# Designing a minibinder against ribonuclease VapC

The target is bacterial ribonuclease VapC.

Target sequence: MTVVLDASMAISWLFEDERTEAAHNVLLRIVAEGAVVPSLWRLEVANVLRNAVRRGRCDEAFVDQSLTRLERLGLAIDDETDIHAWGATHTLSREQGLTPYDAAYLELAVRKRWPLASCDNDLVAAARRRSVEVLSV

Starting binder sequence: QISKSEKKSKRELFFVIVWYKKPIKKGGGEDDEAVEEIAEVVEEDGDDEAIEEAIDKADEEELKEILKYVKKALKEYFKKKNQ

The two are predicted to dock like this:
């Protein structure tokens, strides 16, 4: 079964101090079964890595290598993220107290009836309130 | 040609090695030449291409042994990390 992948989970693979056995098991599942991300996901990952460089957590070579490795996962990009942004996603954002960016992951999981993989406690809690299966740390 | 199962195993092994290098050591797999070859590439700071090439040399039986070794090493790594 395909998994909706939150940026927080993918970031946890990149930085050694964030790696957990739970996150590793999600990686193994995604390699075996595939994953889908909202169309905003690539920009969100890039933004996190840009901020990591600015704060001295890593350098540009690390960013380039990380993006190349993430591309090798062959993640599917949802092509309906924008269509739902001011509809179901906005409603979920308001009802669950999530940013629209986080709500986009939940909306995708609800629409597809697929599990959500996330390290973000607020998103995990919202997903559970909506009866979405969660893969977390 | 390699099977669908072998392709999955090689993909899995690649990502495990590139992100979880630390527990993978030369000598940890004992007597298994394929395991030692990959551990050597990791210890020599081999890039992603060198790691992929080492994995691609492995046949189906060798892949099973490498995966067995890697899973054992990672379990021990996470066990220590959680103590």
């Amino acid at each position: 079964m395909t998994v909706v992948l939150d940026a927080s989970m993918a970031i946890s693979w990149l930085f050694e101090d964030e790696r957990t056995e739970a996150a590793h098991n999600v990686l193994l599942r995604i390699v075996a079964e595939g994953a889908v991300v909202p169309s905003l996901w690539r920009l969100e990952v890039a933004n996190v890595l840009r901020n990591a460089v600015r704060r001295g957590r890593c350098d540009e070579a690390f960013v380039d290598q990380s993006l190349t490795r993430l591309e090798r996962l062959g993640l599917a990009i949802d092509d309906e993220t924008d269509i739902h942004a001011w509809g179901a996603t906005h409603t979920l954002s308001r009802e669950q107290g999530l940013t629209p960016y986080d709500a986009a992951y939940l909306e995708l999981a609800v629409r597809k009836r697929w599990p959500l993989a996330s390290c973000d406690n607020d998103l995990v809690a919202a997903a559970r309130r909506r009866s979405v299966e969660v893969l977390s740390v | 040609q390699i099977s669908k199962s072998e392709k999955k195993s090689k993909r899995e092994l690649f990502f495990v090695i590139v992100w979880y290098k630390k527990p993978i050591k030369k000598g940890g797999g004992e007597d298994d030449e394929a395991v030692e070859e990959i551990a050597e590439v990791v210890e020599e700071d081999g890039d992603d291409e060198a790691i992929e090439e080492a994995i691609d040399k492995a046949d189906e039986e060798e892949l099973k042994e490498i995966l067995k070794y890697v899973k054992k090493a990672l379990k021990e790594y996470f066990k220590k990390k959680n103590q």

Every structure and binding effect here is a computed prediction, presumably a reasonable guess but not a measurement.

## 1. K22E/L74I

How does the starting binder respond to K22E/L74I?

The candidate outperforms it in silico and becomes the running best. In the binder's last helix, I74 keeps leucine's contact with target H24, while E22, in the second helix, gives up a salt bridge to target E16. Elsewhere, binder R11 gains a hydrogen bond to the backbone of target V31 and binder F78 reaches target R19. These adjustments may outweigh the lost bridge, but neither mutation can be credited alone.

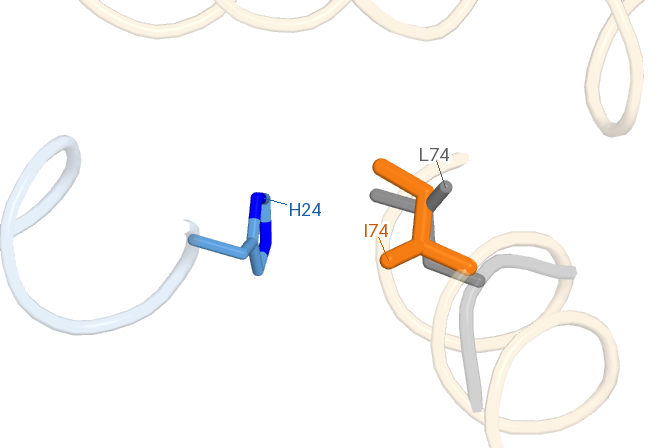
L74I beside target H24, with the old side chain gray, the new one orange and target residues blue. Only one of the repeated predictions is pictured each time, with dashes for its possible hydrogen bonds; the discussion ignores those that don't recur across predictions.

## 2. F15M/Y20P

What happens when two aromatic residues change in F15M/Y20P?

The modelled interface deteriorates sharply, leaving no reliable placement for the binder. F15, in its first helix, lay against target V31, R72 and L73, and the loop residue Y20 against target R19 and H24. Losing both rings probably removes much contact surface, and proline may also distort the loop.

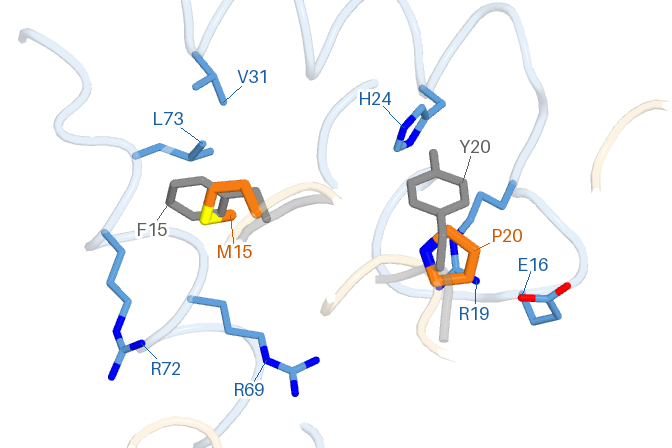
F15M/Y20P with target E16, R19, H24, V31, R69, R72 and L73.

## 3. W19M/E30K/K81L

Where does W19M/E30K/K81L stand against the running best?

It is computed to be favorable, and all three mutations carry forward. The binder's W19 touched target W13, L14, L27, R69, L70 and L73. M19 keeps W13, L27 and a backbone hydrogen bond to target R19. L81 loses lysine's hydrogen bonds to the target backbone, K30 stays off the interface, and binder Y77 now meets target R19. Flexible methionine may fit this hydrophobic patch more easily, but the contacts alone do not explain the gain.

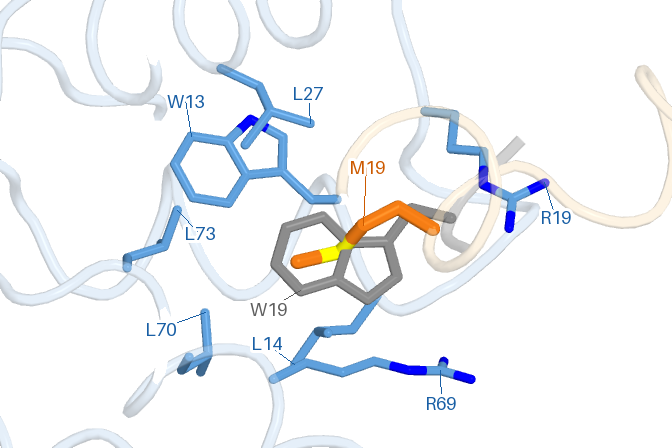
W19M among target W13, L14, R19, L27, R69, L70 and L73.

## 4. R11Q/E22R/Y77N

What does R11Q/E22R/Y77N do?

This combination is expected to hurt badly. The binder's R11 hydrogen-bonded to the backbone of target V31 and L73, whereas the shorter, neutral Q11 merely rests against V31. N77 loses tyrosine's contact with target R19, and R22 forms no bridge to target E16. The missing hydrogen bonds and ring are both plausible causes.

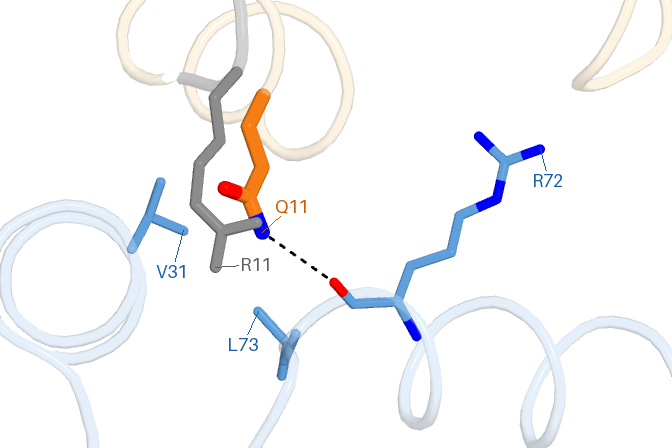
R11Q near target V31, R72 and L73.

## 5. F14L/E49D

How do the conservative mutations F14L/E49D fare?

They underperform by a wide margin in silico. The binder's F14 lay against target R72, which L14 only grazes. D49 gains a salt bridge to that arginine, but binder R11 loses its backbone hydrogen bonds. A flat ring probably suits arginine's broad side chain better than leucine does, and the new bridge does not rescue the candidate.

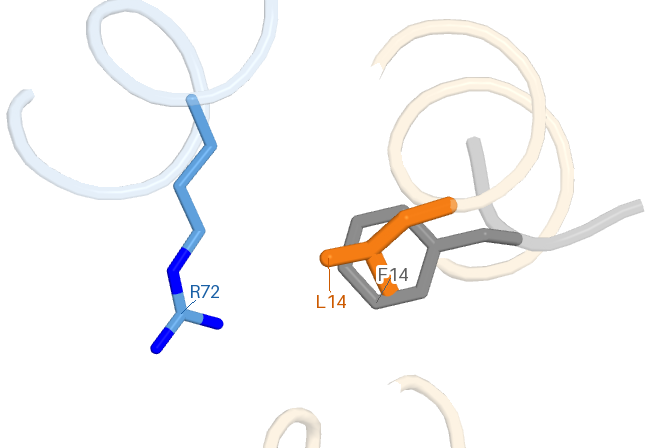
F14L beside target R72.

## 6. V16M/E44N/A54M

What is the effect of V16M/E44N/A54M?

The modelled interface deteriorates. The binder's M16 keeps target H24 and extends to L28, while positions 44 and 54 remain off the interface. Binder M19 meanwhile loses target W13 and picks up R69. The longer side chain at 16 may unsettle its neighbor, though the distant mutations could also matter.

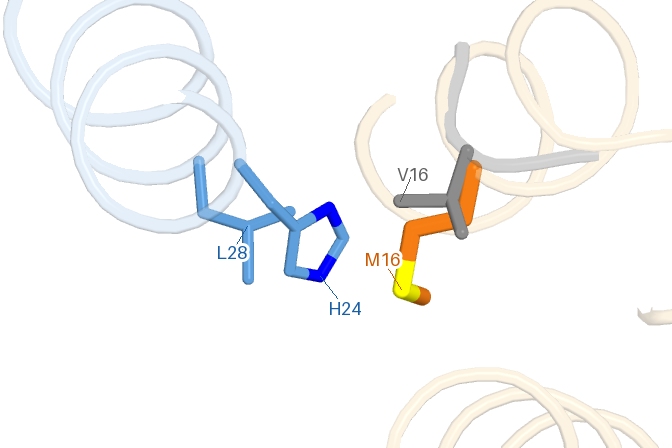
V16M with target H24 and L28.

## 7. A58L/K79R

What follows from A58L/K79R, in a binder loop and the last helix?

The pair is computed to be unfavorable. Neither position holds a lasting contact with the target, before or after. Binder Y77 loses target R19 and binder R11 gains a hydrogen bond to the backbone of target R72, so the effect is presumably indirect.

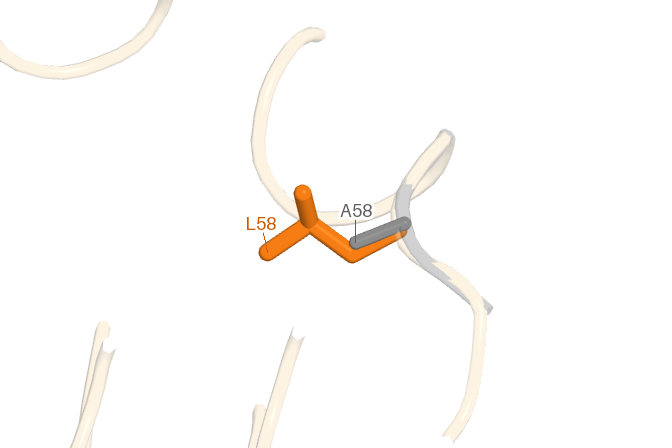
A58L, with no target residue close enough to draw.

## 8. E52K/F78H/L81Q

How does E52K/F78H/L81Q compare with the running best?

It falls far behind in silico. Reversing the charge at binder position 52 removes a salt bridge to target R72. The binder's F78 spanned target R19, T20, E21 and H24, but the smaller, more polar H78 retains only T20. Q81 loses a faint contact with target R19. Weakening two separate parts of the interface probably explains the drop.

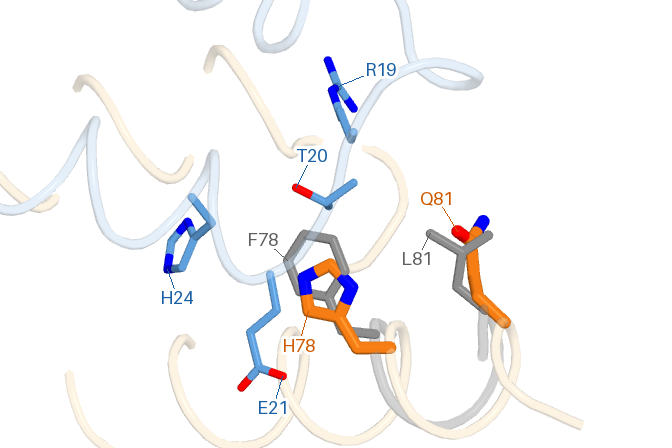
F78H/L81Q near target R19, T20, E21 and H24.

## 9. F14R/F78N/L81Q

What does the prediction make of F14R/F78N/L81Q?

These mutations are expected to hurt severely, and the binder's position becomes uncertain. Its R14 would put a positive charge where a ring met target R72, and N78 is probably too small and polar to cover the stretch from target R19 to H24. Their separate effects, and that of Q81, cannot be resolved.

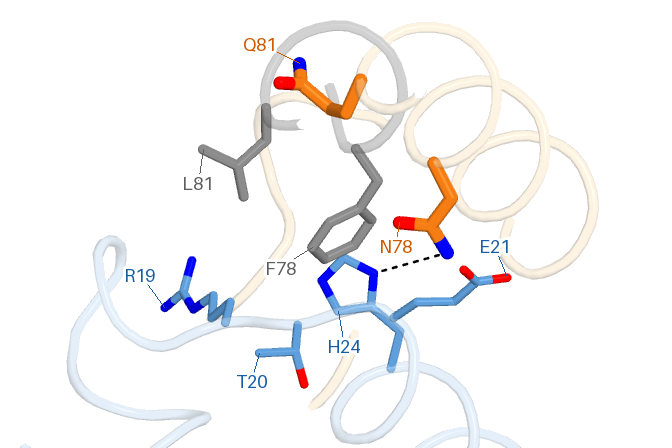
F78N/L81Q with target R19, T20, E21 and H24.

## 10. F14L/G28N

What happens when F14L is paired with the loop mutation G28N?

The result is computed to be strongly unfavorable. The binder's L14 again only brushes target R72, and binder R11 and F15 both lose target V31. N28 stays clear of the target. A similar loss with a different partner mutation strengthens the case for F14, although replacing a loop glycine may have its own cost.

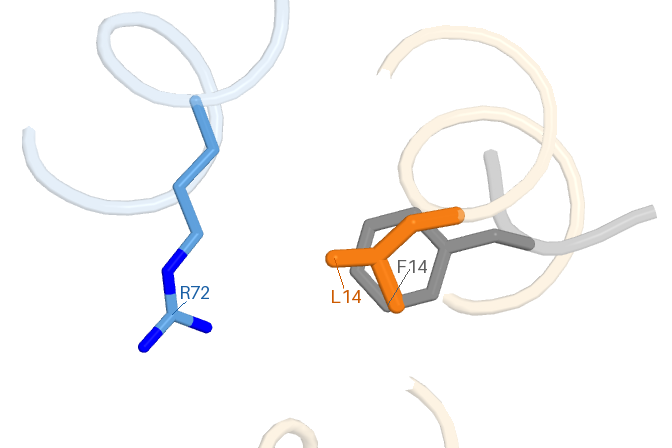
F14L next to target R72.

## 11. E12Q/V18I

How does the binder's first helix respond to E12Q/V18I?

The candidate underperforms in silico. Q12 adds a hydrogen bond to the backbone of target L28 and a contact with V31, while I18 preserves valine's interactions with target R69. Binder R11 trades its hydrogen bond to target V31 for one to R72. These contacts do not clearly explain the decline.

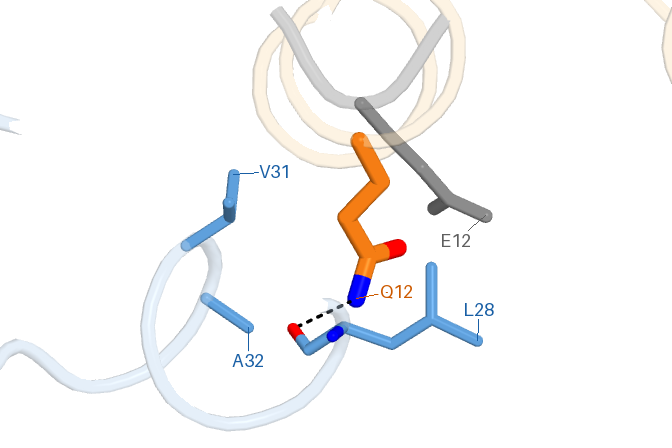
E12Q with target L28, V31 and A32.

## 12. R11K/I74L

What comes of R11K/I74L, which preserves the binder's charge?

The modelled interface deteriorates greatly. The binder's K11 still touches target V31 but loses the hydrogen bonds to the V31 and L73 backbone. Its L74 scarcely reaches target H24, and binder M19 and F78 lose target W13 and R19, respectively. Since glutamine also lost these bonds, arginine's forked hydrogen-bonding tip probably matters beyond its charge, though I74L may share the blame.

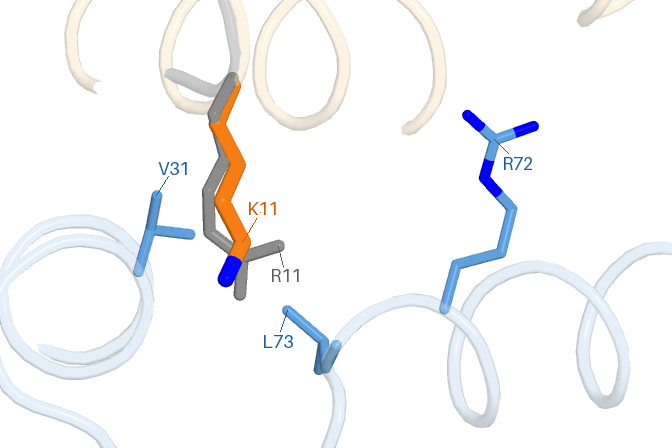
R11K near target V31, R72 and L73.

## 13. Y20D/E52K/F78Q

What is the outcome of Y20D/E52K/F78Q?

It is computed to be highly unfavorable, with no trustworthy binding arrangement. The binder gives up two rings that both met target R19 and H24, along with the acid that paired with target R72. Any of these losses could contribute.

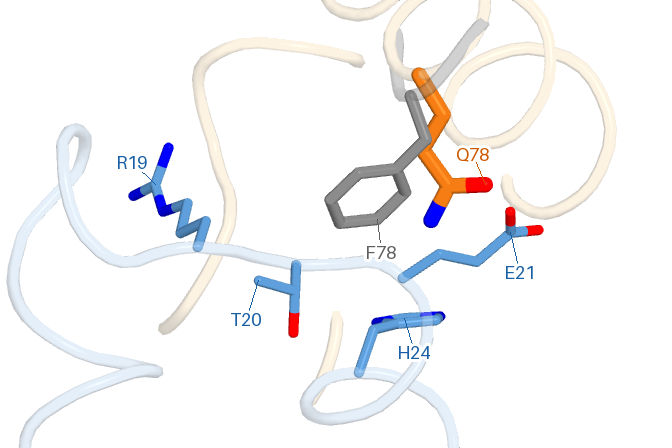
F78Q laid onto the earlier design's pose, with target R19, T20, E21 and H24.

## 14. Y20D/I74V

How does Y20D fare alongside I74V?

The pair is expected to hurt considerably, and the binder shifts on the target. Its D20 hydrogen-bonds to target H24 but loses tyrosine's contact with R19, which binder Y77 also leaves. V74 still touches target H24. A small polar group seems a poor substitute for the ring's broad surface, although the smaller valine may contribute.

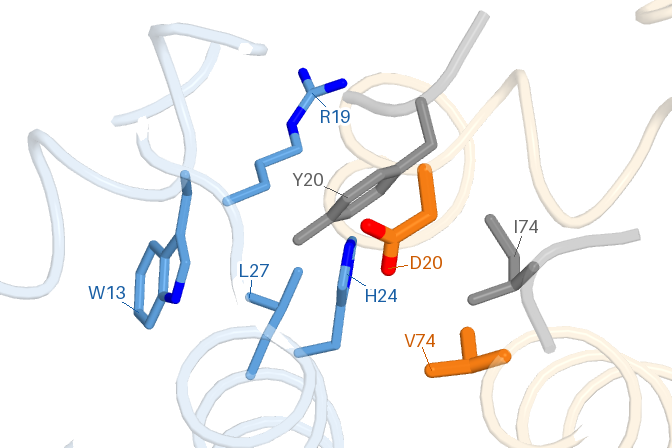
Y20D/I74V with target W13, R19, H24 and L27.

## 15. F14L/F15W/K21D

What does F14L/F15W/K21D do around target R69 and R72?

The candidate underperforms heavily in silico. The binder's W15 keeps phenylalanine's contacts and adds target R69, and D21 removes a positive charge near that arginine without forming a salt bridge. L14 once more makes only slight contact with target R72. F14L is the likeliest culprit given its earlier appearances, so the value of the other two mutations stays open.

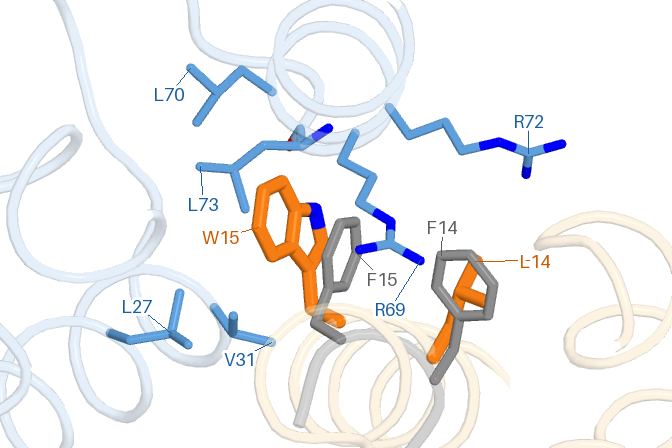
F14L/F15W among target L27, V31, R69, L70, R72 and L73.

## 16. V70L/F78L

How does the binder's last helix respond to V70L/F78L?

The modelled interface deteriorates substantially. L78 reaches the same target residues as phenylalanine, and L70 stays off the interface. Despite new contacts elsewhere, binder V16 loses target H24 and binder Y77 loses target R19. The ring may fit in a way leucine cannot, or L70 may disturb the binder's own packing.

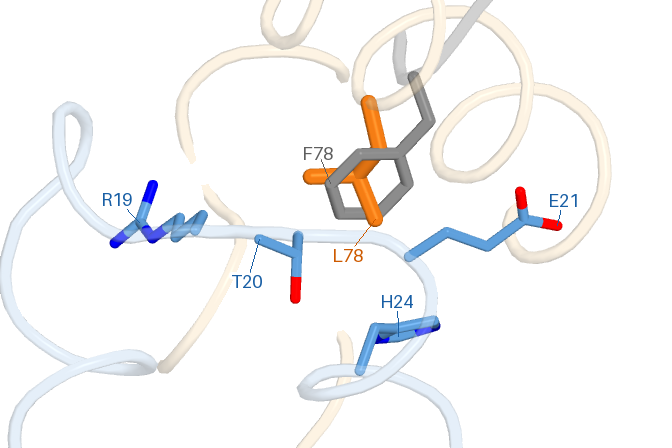
F78L with target R19, T20, E21 and H24.

## What the predictions favor

Candidate 3 is the overall best. It carries W19M/K22E/E30K/L74I/K81L and far outperforms the starting binder in silico, with a confidently predicted interface.

Final binder sequence: QISKSEKKSKRELFFVIVMYKEPIKKGGGKDDEAVEEIAEVVEEDGDDEAIEEAIDKADEEELKEILKYVKKAIKEYFKKLNQ

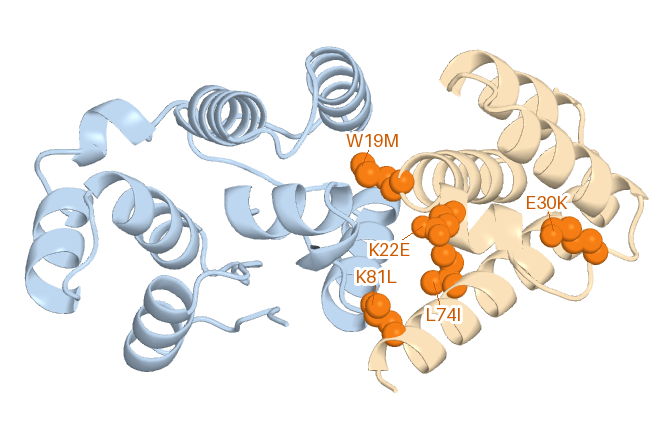
The final complex, with the target pale blue, the binder pale orange and side chains that differ from the start as orange spheres.

Because mutations always came in groups, preferences at single positions are inferences. Around target V31, R69, R72 and L73, the predictions favor a binder with R11 to hydrogen-bond to the backbone, aromatic F14 and F15 to cover the side chains, and acidic D48 and E52 to pair with the arginines. Binder V18 adds a backbone hydrogen bond to target R69, and hydrophobic M19 fits against target W13 and L27.

Along the target stretch from R19 to H24, they favor binder rings at Y20, Y77 and F78, with compact hydrophobic V16 and I74 against target H24.

They disfavor shrinking those rings or replacing them with polar residues, swapping binder R11 for lysine or glutamine, and placing a positive charge at binder position 14 or 52, facing target R72. An extra hydrogen bond or salt bridge is not enough to predict stronger binding, especially when established contacts are lost along the way.